Interviewer: The starting design is a 64-residue minibinder against molybdopterin adenylyltransferase from Actinomycetes.

Target: MTGMSEATETGHATESDQASDPLEQDLVGLGRRAVVITSSTRAAAGVYPDRSGPVIVDRVQSWGFSVGAPIVVADGDEFGLALRDVLASEPDLVITTGGTGLTPTDVTPEQTLPLLDRLVPGIAEGMRAAGVAKGVRTAMLSRGLVGISGPSLVVNLPGSRGGVNDGLDVLEPIMGHVLQQLAGGDH

Starting binder: MKPFKDLTSEERQERMKELALRFFKENGMPGGTAEAMSAFFEEIDADPEFDDFFYDDFPFEDLV

Predicted structure:
Amino acid sequence: MTGMSEATETGHATESDQASDPLEQDLVGLGRRAVVITSSTRAAAGVYPDRSGPVIVDRVQSWGFSVGAPIVVADGDEFGLALRDVLASEPDLVITTGGTGLTPTDVTPEQTLPLLDRLVPGIAEGMRAAGVAKGVRTAMLSRGLVGISGPSLVVNLPGSRGGVNDGLDVLEPIMGHVLQQLAGGDH
Amino acid sequence: MKPFKDLTSEERQERMKELALRFFKENGMPGGTAEAMSAFFEEIDADPEFDDFFYDDFPFEDLV
Repeated sequence: MTGMSEATETGHATESDQASDPLEQDLVGLGRRAVVITSSTRAAAGVYPDRSGPVIVDRVQSWGFSVGAPIVVADGDEFGLALRDVLASEPDLVITTGGTGLTPTDVTPEQTLPLLDRLVPGIAEGMRAAGVAKGVRTAMLSRGLVGISGPSLVVNLPGSRGGVNDGLDVLEPIMGHVLQQLAGGDH
Repeated sequence: MKPFKDLTSEERQERMKELALRFFKENGMPGGTAEAMSAFFEEIDADPEFDDFFYDDFPFEDLV
């Protein structure tokens, strides 16, 4: 394909550096869509603004995904309904934050599990291990799941900034492989 | 004083309450409003000591 030379809509198409942005061309998320859901009853009620969702959006955008503002919903059934609706739109990636702890209202994993076709437990365990390796032993208390729903990777992150960043740090280097496998590796 | 990461949940809530009340007093803010809480959490977000804090664990009912 001579498309590399045709990336010269600017009229400067050579094998040398031109106006095109080579970093954008390397982004695994280009042409892919992500959705971020924040599960927090207090944030949904306006007690304080969502602090976790925007961090996730910024990071996922840096991977090249098209992603909108976080969807902020209350814990429990409202989260489950929101996740179901999001998955019906068949995004490539869904990341949730919140509701993964031990309290009775922390039901994000239970609301997520029925919607998953398959679990990818190694990713979820890797995320907890990253927190433990940094000295945050309570990372082991997160009950977040990672799994596949149709064409979508679904990732539950905890509600803390450190837990969100640990999870995203684990995902970033493997995201290209995940997307390739979900697409079947050909077309 | 123990690092925040080594505190129990109850100790974290008390520490956060004390920090928030001090912050509101020093900045002349009424506690418990979304604006005041947002300002406080911006301070918390800037400090790596509190990276493992869960915002939903904050004891809002003990303010005001």

How does it sit?

Designer: On the binder's second helix, S38 rests against target P49, F41 against target Y48 and R51, and D45 forms a salt bridge with that arginine. The following acidic, aromatic loop reaches target S40, R42, Y48 and G159 to G162. All structures and binding effects here, however believable, are computed rather than measured.

Interviewer: The first trial is A34N+D51S. What do the original residues do?

Designer: Helical A34 grazes target G46, V47 and P49, while loop residue D51 salt-bridges target R161 and bonds backbone to backbone with G162. The variant scores far below the start and has no reliable pose. Losing the acid may matter, but neither substitution is isolated.

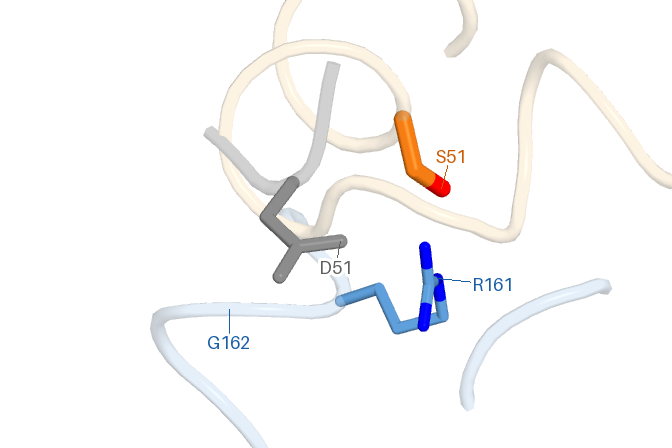
D51S overlaid on the starting pose near target R161 and G162, with the old side chain gray, the new orange and target residues blue. These views use one predicted model apiece and draw its polar contacts as dashes; the text goes by what most predictions agree on, which may be fewer bonds.

Interviewer: What about S38D, on the helix against target P49?

Designer: It is predicted to boost binding and becomes the current lead. D38 keeps that packing and adds a salt bridge and a backbone hydrogen bond to target R51. A carboxylate probably complements the arginine better than neutral serine does.

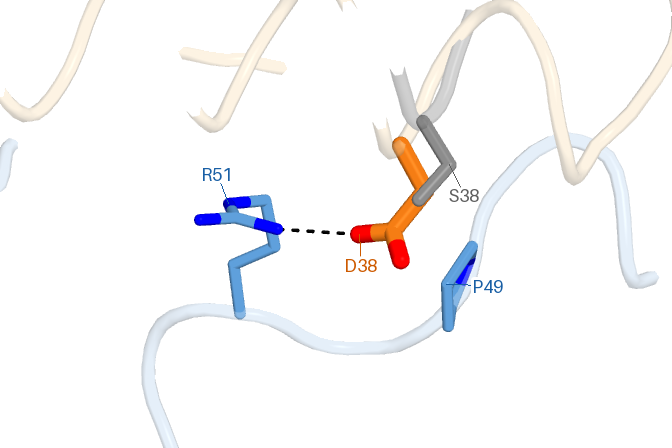
S38D beside target P49 and R51.

Interviewer: And E61Y, in the loop?

Designer: E61 forms a salt bridge with target R42. The tyrosine version is a poorer predicted binder than the current lead. Its ring finds no lasting contact, so a charge pair is apparently given up for nothing.

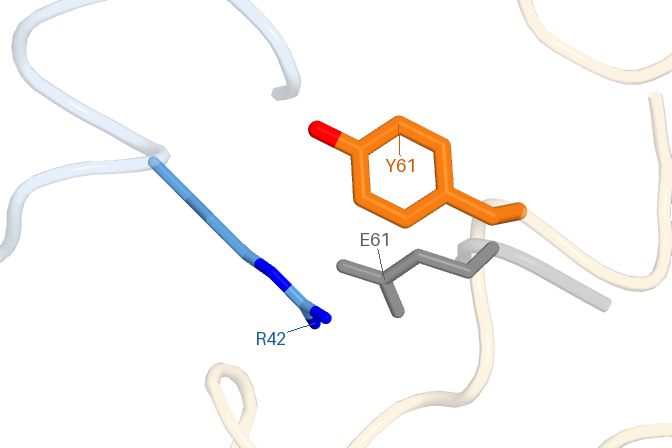
E61Y beside target R42.

Interviewer: What does D45Q+D56W replace?

Designer: Helical D45 pairs with target R51 and R161. Loop residue D56 hydrogen-bonds to target S40, Y48 and R42, despite the like charge of target D75 nearby. Predicted binding is much weaker, with no dependable placement. Lost salt bridges or a bulky ring in a polar site could each be responsible.

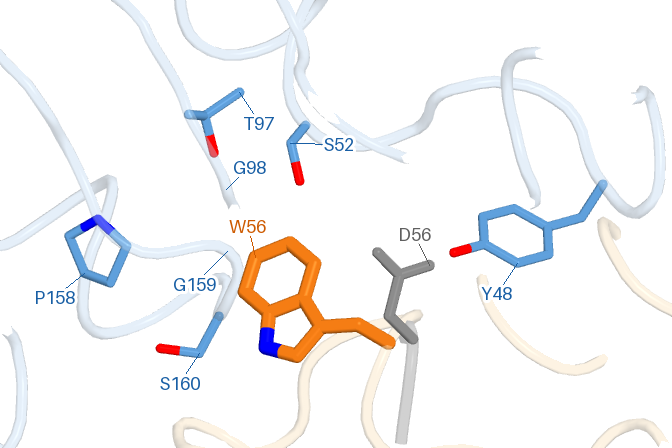
D56W overlaid on the earlier pose among target Y48, S52, T97, G98 and P158 to S160.

Interviewer: How does F41W+F53N fare?

Designer: F41 lies against target Y48 and R51, and loop residue F53 brushes target S160 and R161. The pair scores far below the current lead, leaving the pose uncertain. Tryptophan may be too large, though losing F53 could also contribute.

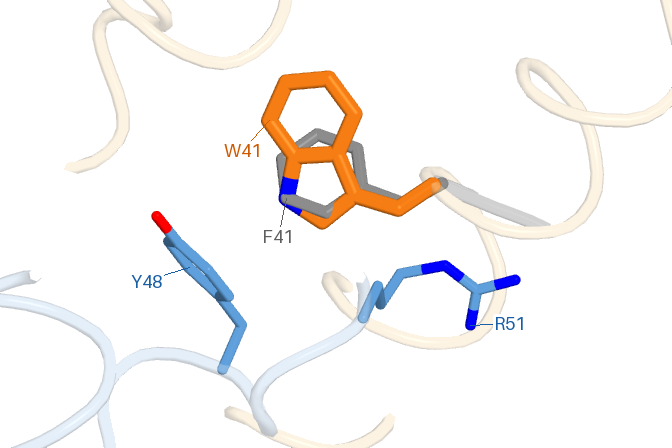
F41W overlaid on the earlier pose beside target Y48 and R51.

Interviewer: And E42D+D51Y?

Designer: Helical E42 only skims target R51, and in the current lead D51 has just its backbone bond to target G162. This is a much poorer predicted binder, without a trustworthy pose. Tyrosine might disturb the loop, but its effect cannot be separated from shortening E42.

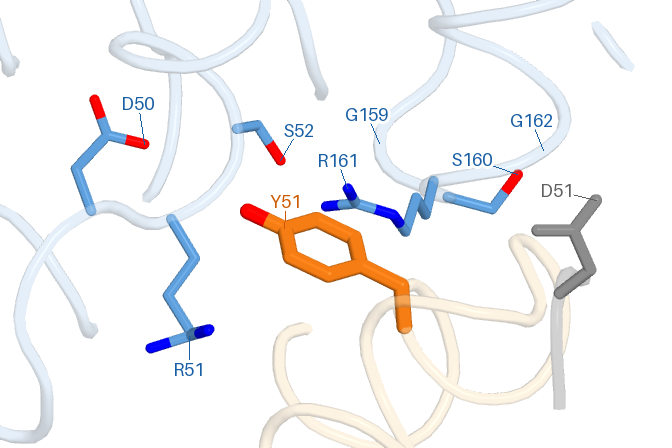
D51Y overlaid on the earlier pose near target D50 to S52 and G159 to G162.

Interviewer: D51K+F54D changes two charges in the loop. What happens?

Designer: D51 has that backbone bond, and F54 covers target G159 and S160. Together the substitutions are predicted to diminish binding. K51 makes backbone bonds to target R161 and G162 and leans on G162, while D54 keeps the ring's partners, so the contacts alone don't explain the drop.

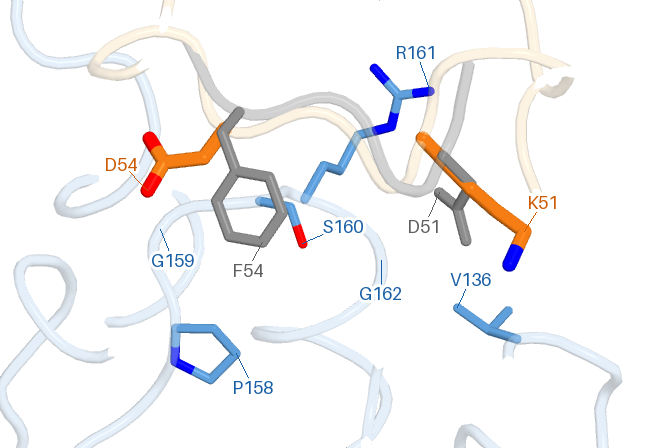
D51K+F54D near target V136 and P158 to G162.

Interviewer: What about D52W+F54H?

Designer: Loop residue D52 sits against target V136, and F54 against target G159 and S160. The variant scores below the current lead. H54 retains both partners, but W52 only grazes target V136 and S160. Looser packing at 52 or a more polar ring at 54 may be the cost.

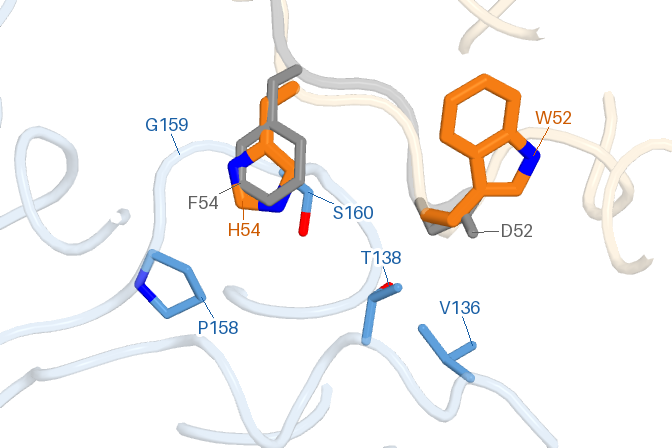
D52W+F54H near target V136, T138 and P158 to S160.

Interviewer: D56Y alone replaces the acid bonded to target S40, Y48 and R42. How does it compare?

Designer: It is predicted to bind far more weakly and cannot be placed with confidence. Taken with the tryptophan variant, this suggests the site suits a small hydrogen-bond acceptor and accommodates large rings poorly.

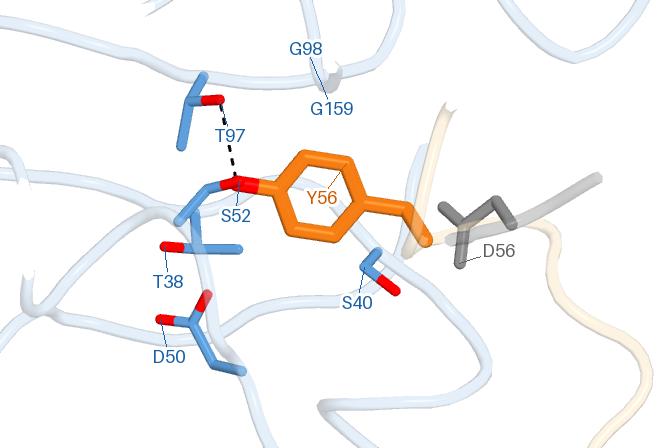
D56Y among target T38, S40, D50, S52, T97, G98 and G159.

Interviewer: And Y55F+F60M, both in the loop?

Designer: Y55 contacts target Y48 and R51, while F60 lies across target R42, V47 and Y48. Predicted binding falls sharply, and no reliable pose emerges. Both substitutions look mild, yet the hydroxyl at 55, the ring at 60, or both seem to matter.

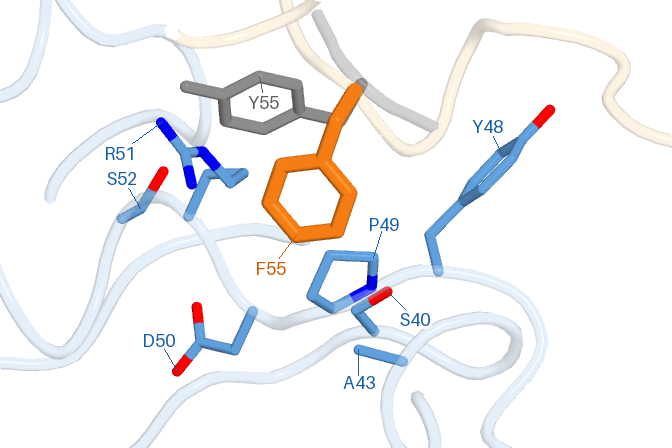
Y55F near target S40, A43 and Y48 to S52.

Interviewer: What does D51K do by itself, at the backbone bond to target G162?

Designer: It scores far below the current lead, with its placement unresolved. Repulsion from target R161 is plausible, but the same lysine does less harm alongside F54D. Perhaps that added acid partly restores the loop's negative charge.

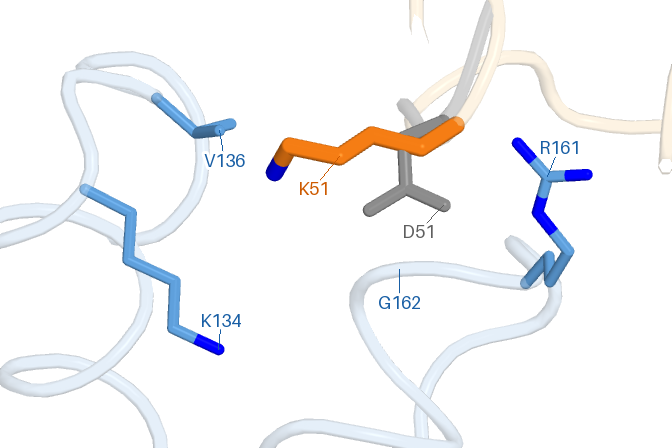
D51K near target K134, V136, R161 and G162.

Interviewer: Back on the second helix, what about M37R+D38N?

Designer: M37 lightly touches target V47 and Y48, and D38 engages target P49 and R51. The result is a poorer predicted binder. R37 hydrogen-bonds to the backbone of target V47, but N38 loses target R51 and merely brushes P49, and binder D45 stops packing against target R161. The lost salt bridge probably outweighs the new bond.

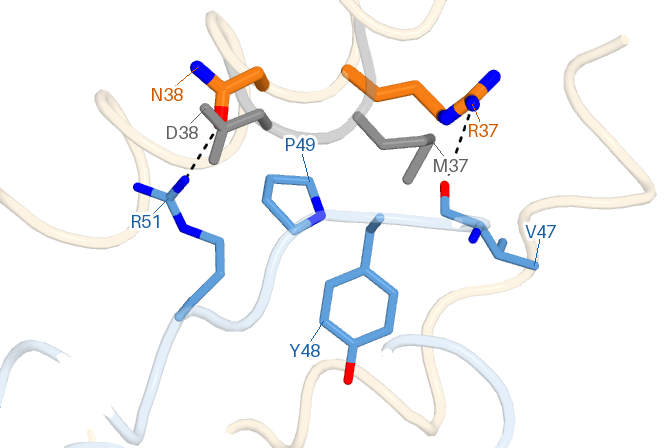
M37R+D38N beside target V47, Y48, P49 and R51.

Interviewer: F54Y adds a hydroxyl to the ring over target G159 and S160. What follows?

Designer: It is predicted to diminish binding. Y54 additionally reaches target P158, and binder D51 gains a backbone bond to target R161, so the contacts don't account for it. Partly burying a hydroxyl might carry a cost.

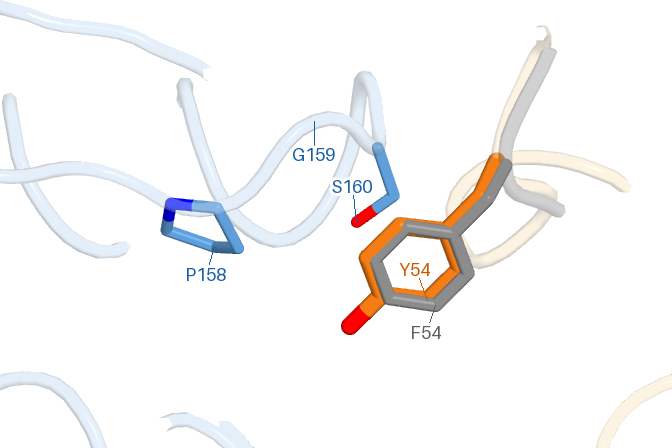
F54Y beside target P158, G159 and S160.

Interviewer: Where does M16T+E49D act?

Designer: M16 is in the first helix and E49 in the loop, neither in steady contact with the target. The variant scores far above the current lead and replaces it, keeping S38D. The new residues make no steady contact either, but binder M37 now packs against target Y48, and binder D52 hydrogen-bonds to target T138. An indirect change in the binder's shape seems likely, from either substitution or both.

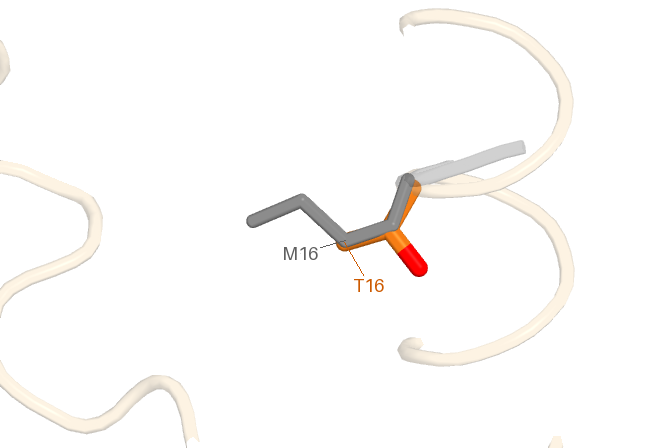
M16T, with no target residue close enough to draw.

Interviewer: And M29L+F60Y?

Designer: Loop residue M29 has no lasting target contact, and F60 now rests on target V47. This design is predicted to bind more tightly, so both substitutions join the current lead. L29 still lacks a partner and Y60 still meets target V47, leaving the gain unexplained by contacts.

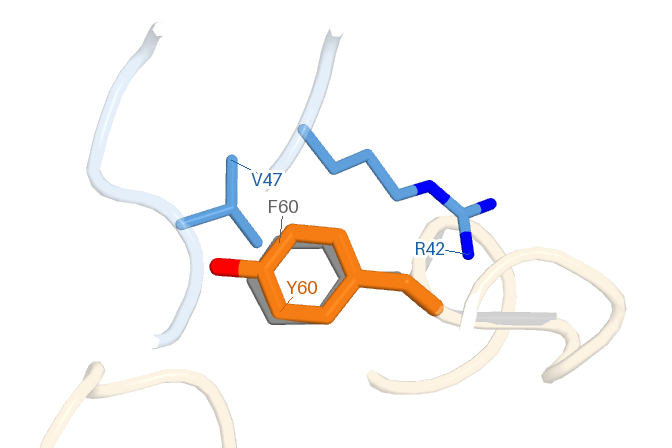
F60Y beside target R42 and V47.

Interviewer: How about D38Y+F54I?

Designer: D38 holds target P49 and R51, and F54 covers target G159 and S160. The pair scores far below the current lead. Both positions keep their packing, and binder D56 gains some against target S40, but Y38 loses the bonds to target R51. That is a likely cause, though branched isoleucine may also fit less well than a flat ring.

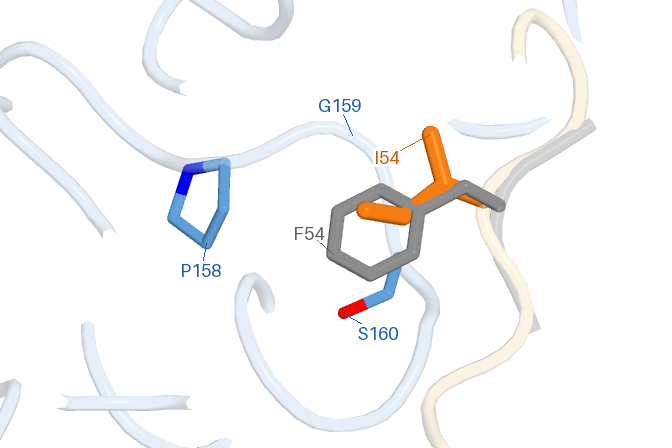
F54I beside target P158, G159 and S160.

Interviewer: And F41L+F53A?

Designer: F41 leans on target Y48 and R51, while F53 skims target S160 and R161. This is a far poorer predicted binder, with no convincing pose. Leucine may lack the flat face that suits tyrosine and arginine, but both trials at 41 also remove F53, which could support the loop.

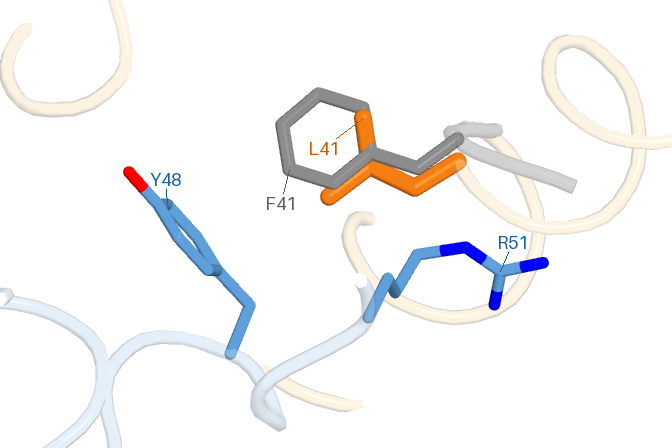
F41L overlaid on the earlier pose beside target Y48 and R51.

Interviewer: Which design ranks highest overall?

Designer: The one carrying M16T+M29L+S38D+E49D+F60Y, which scores far above the start and has a confidently predicted interface.

Its sequence: MKPFKDLTSEERQERTKELALRFFKENGLPGGTAEAMDAFFEEIDADPDFDDFFYDDFPYEDLV

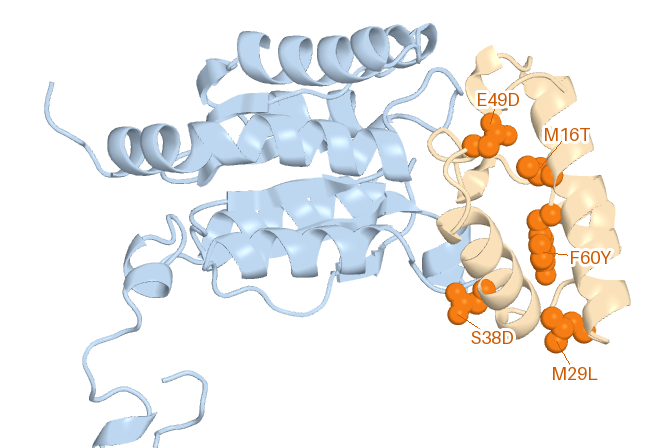
The final complex, with the target pale blue, the binder pale orange and side chains that differ from the start as orange spheres.

Interviewer: So what does this target want from a binder?

Designer: The predictions favor acids facing its arginines: binder D38 and D45 at target R51, D45 and D51 at target R161, and E61 at target R42. They also favor compact D56, bonded to target S40 and Y48. Single substitutions support the choices at 38, 51, 56 and 61.

Aromatic rings supply the packing: F41 against target Y48 and R51, Y55 against target R51, F54 over target G159 and S160, and Y60 on target V47. Only F54 is varied alone, and there phenylalanine is preferred to tyrosine. The pairs M16T+E49D and M29L+F60Y are worth keeping, though their credit cannot be divided.

The predictions argue against removing those interface acids, putting lysine at 51 or a large ring at 56, and making 54 more polar, even when the model shows extra contacts.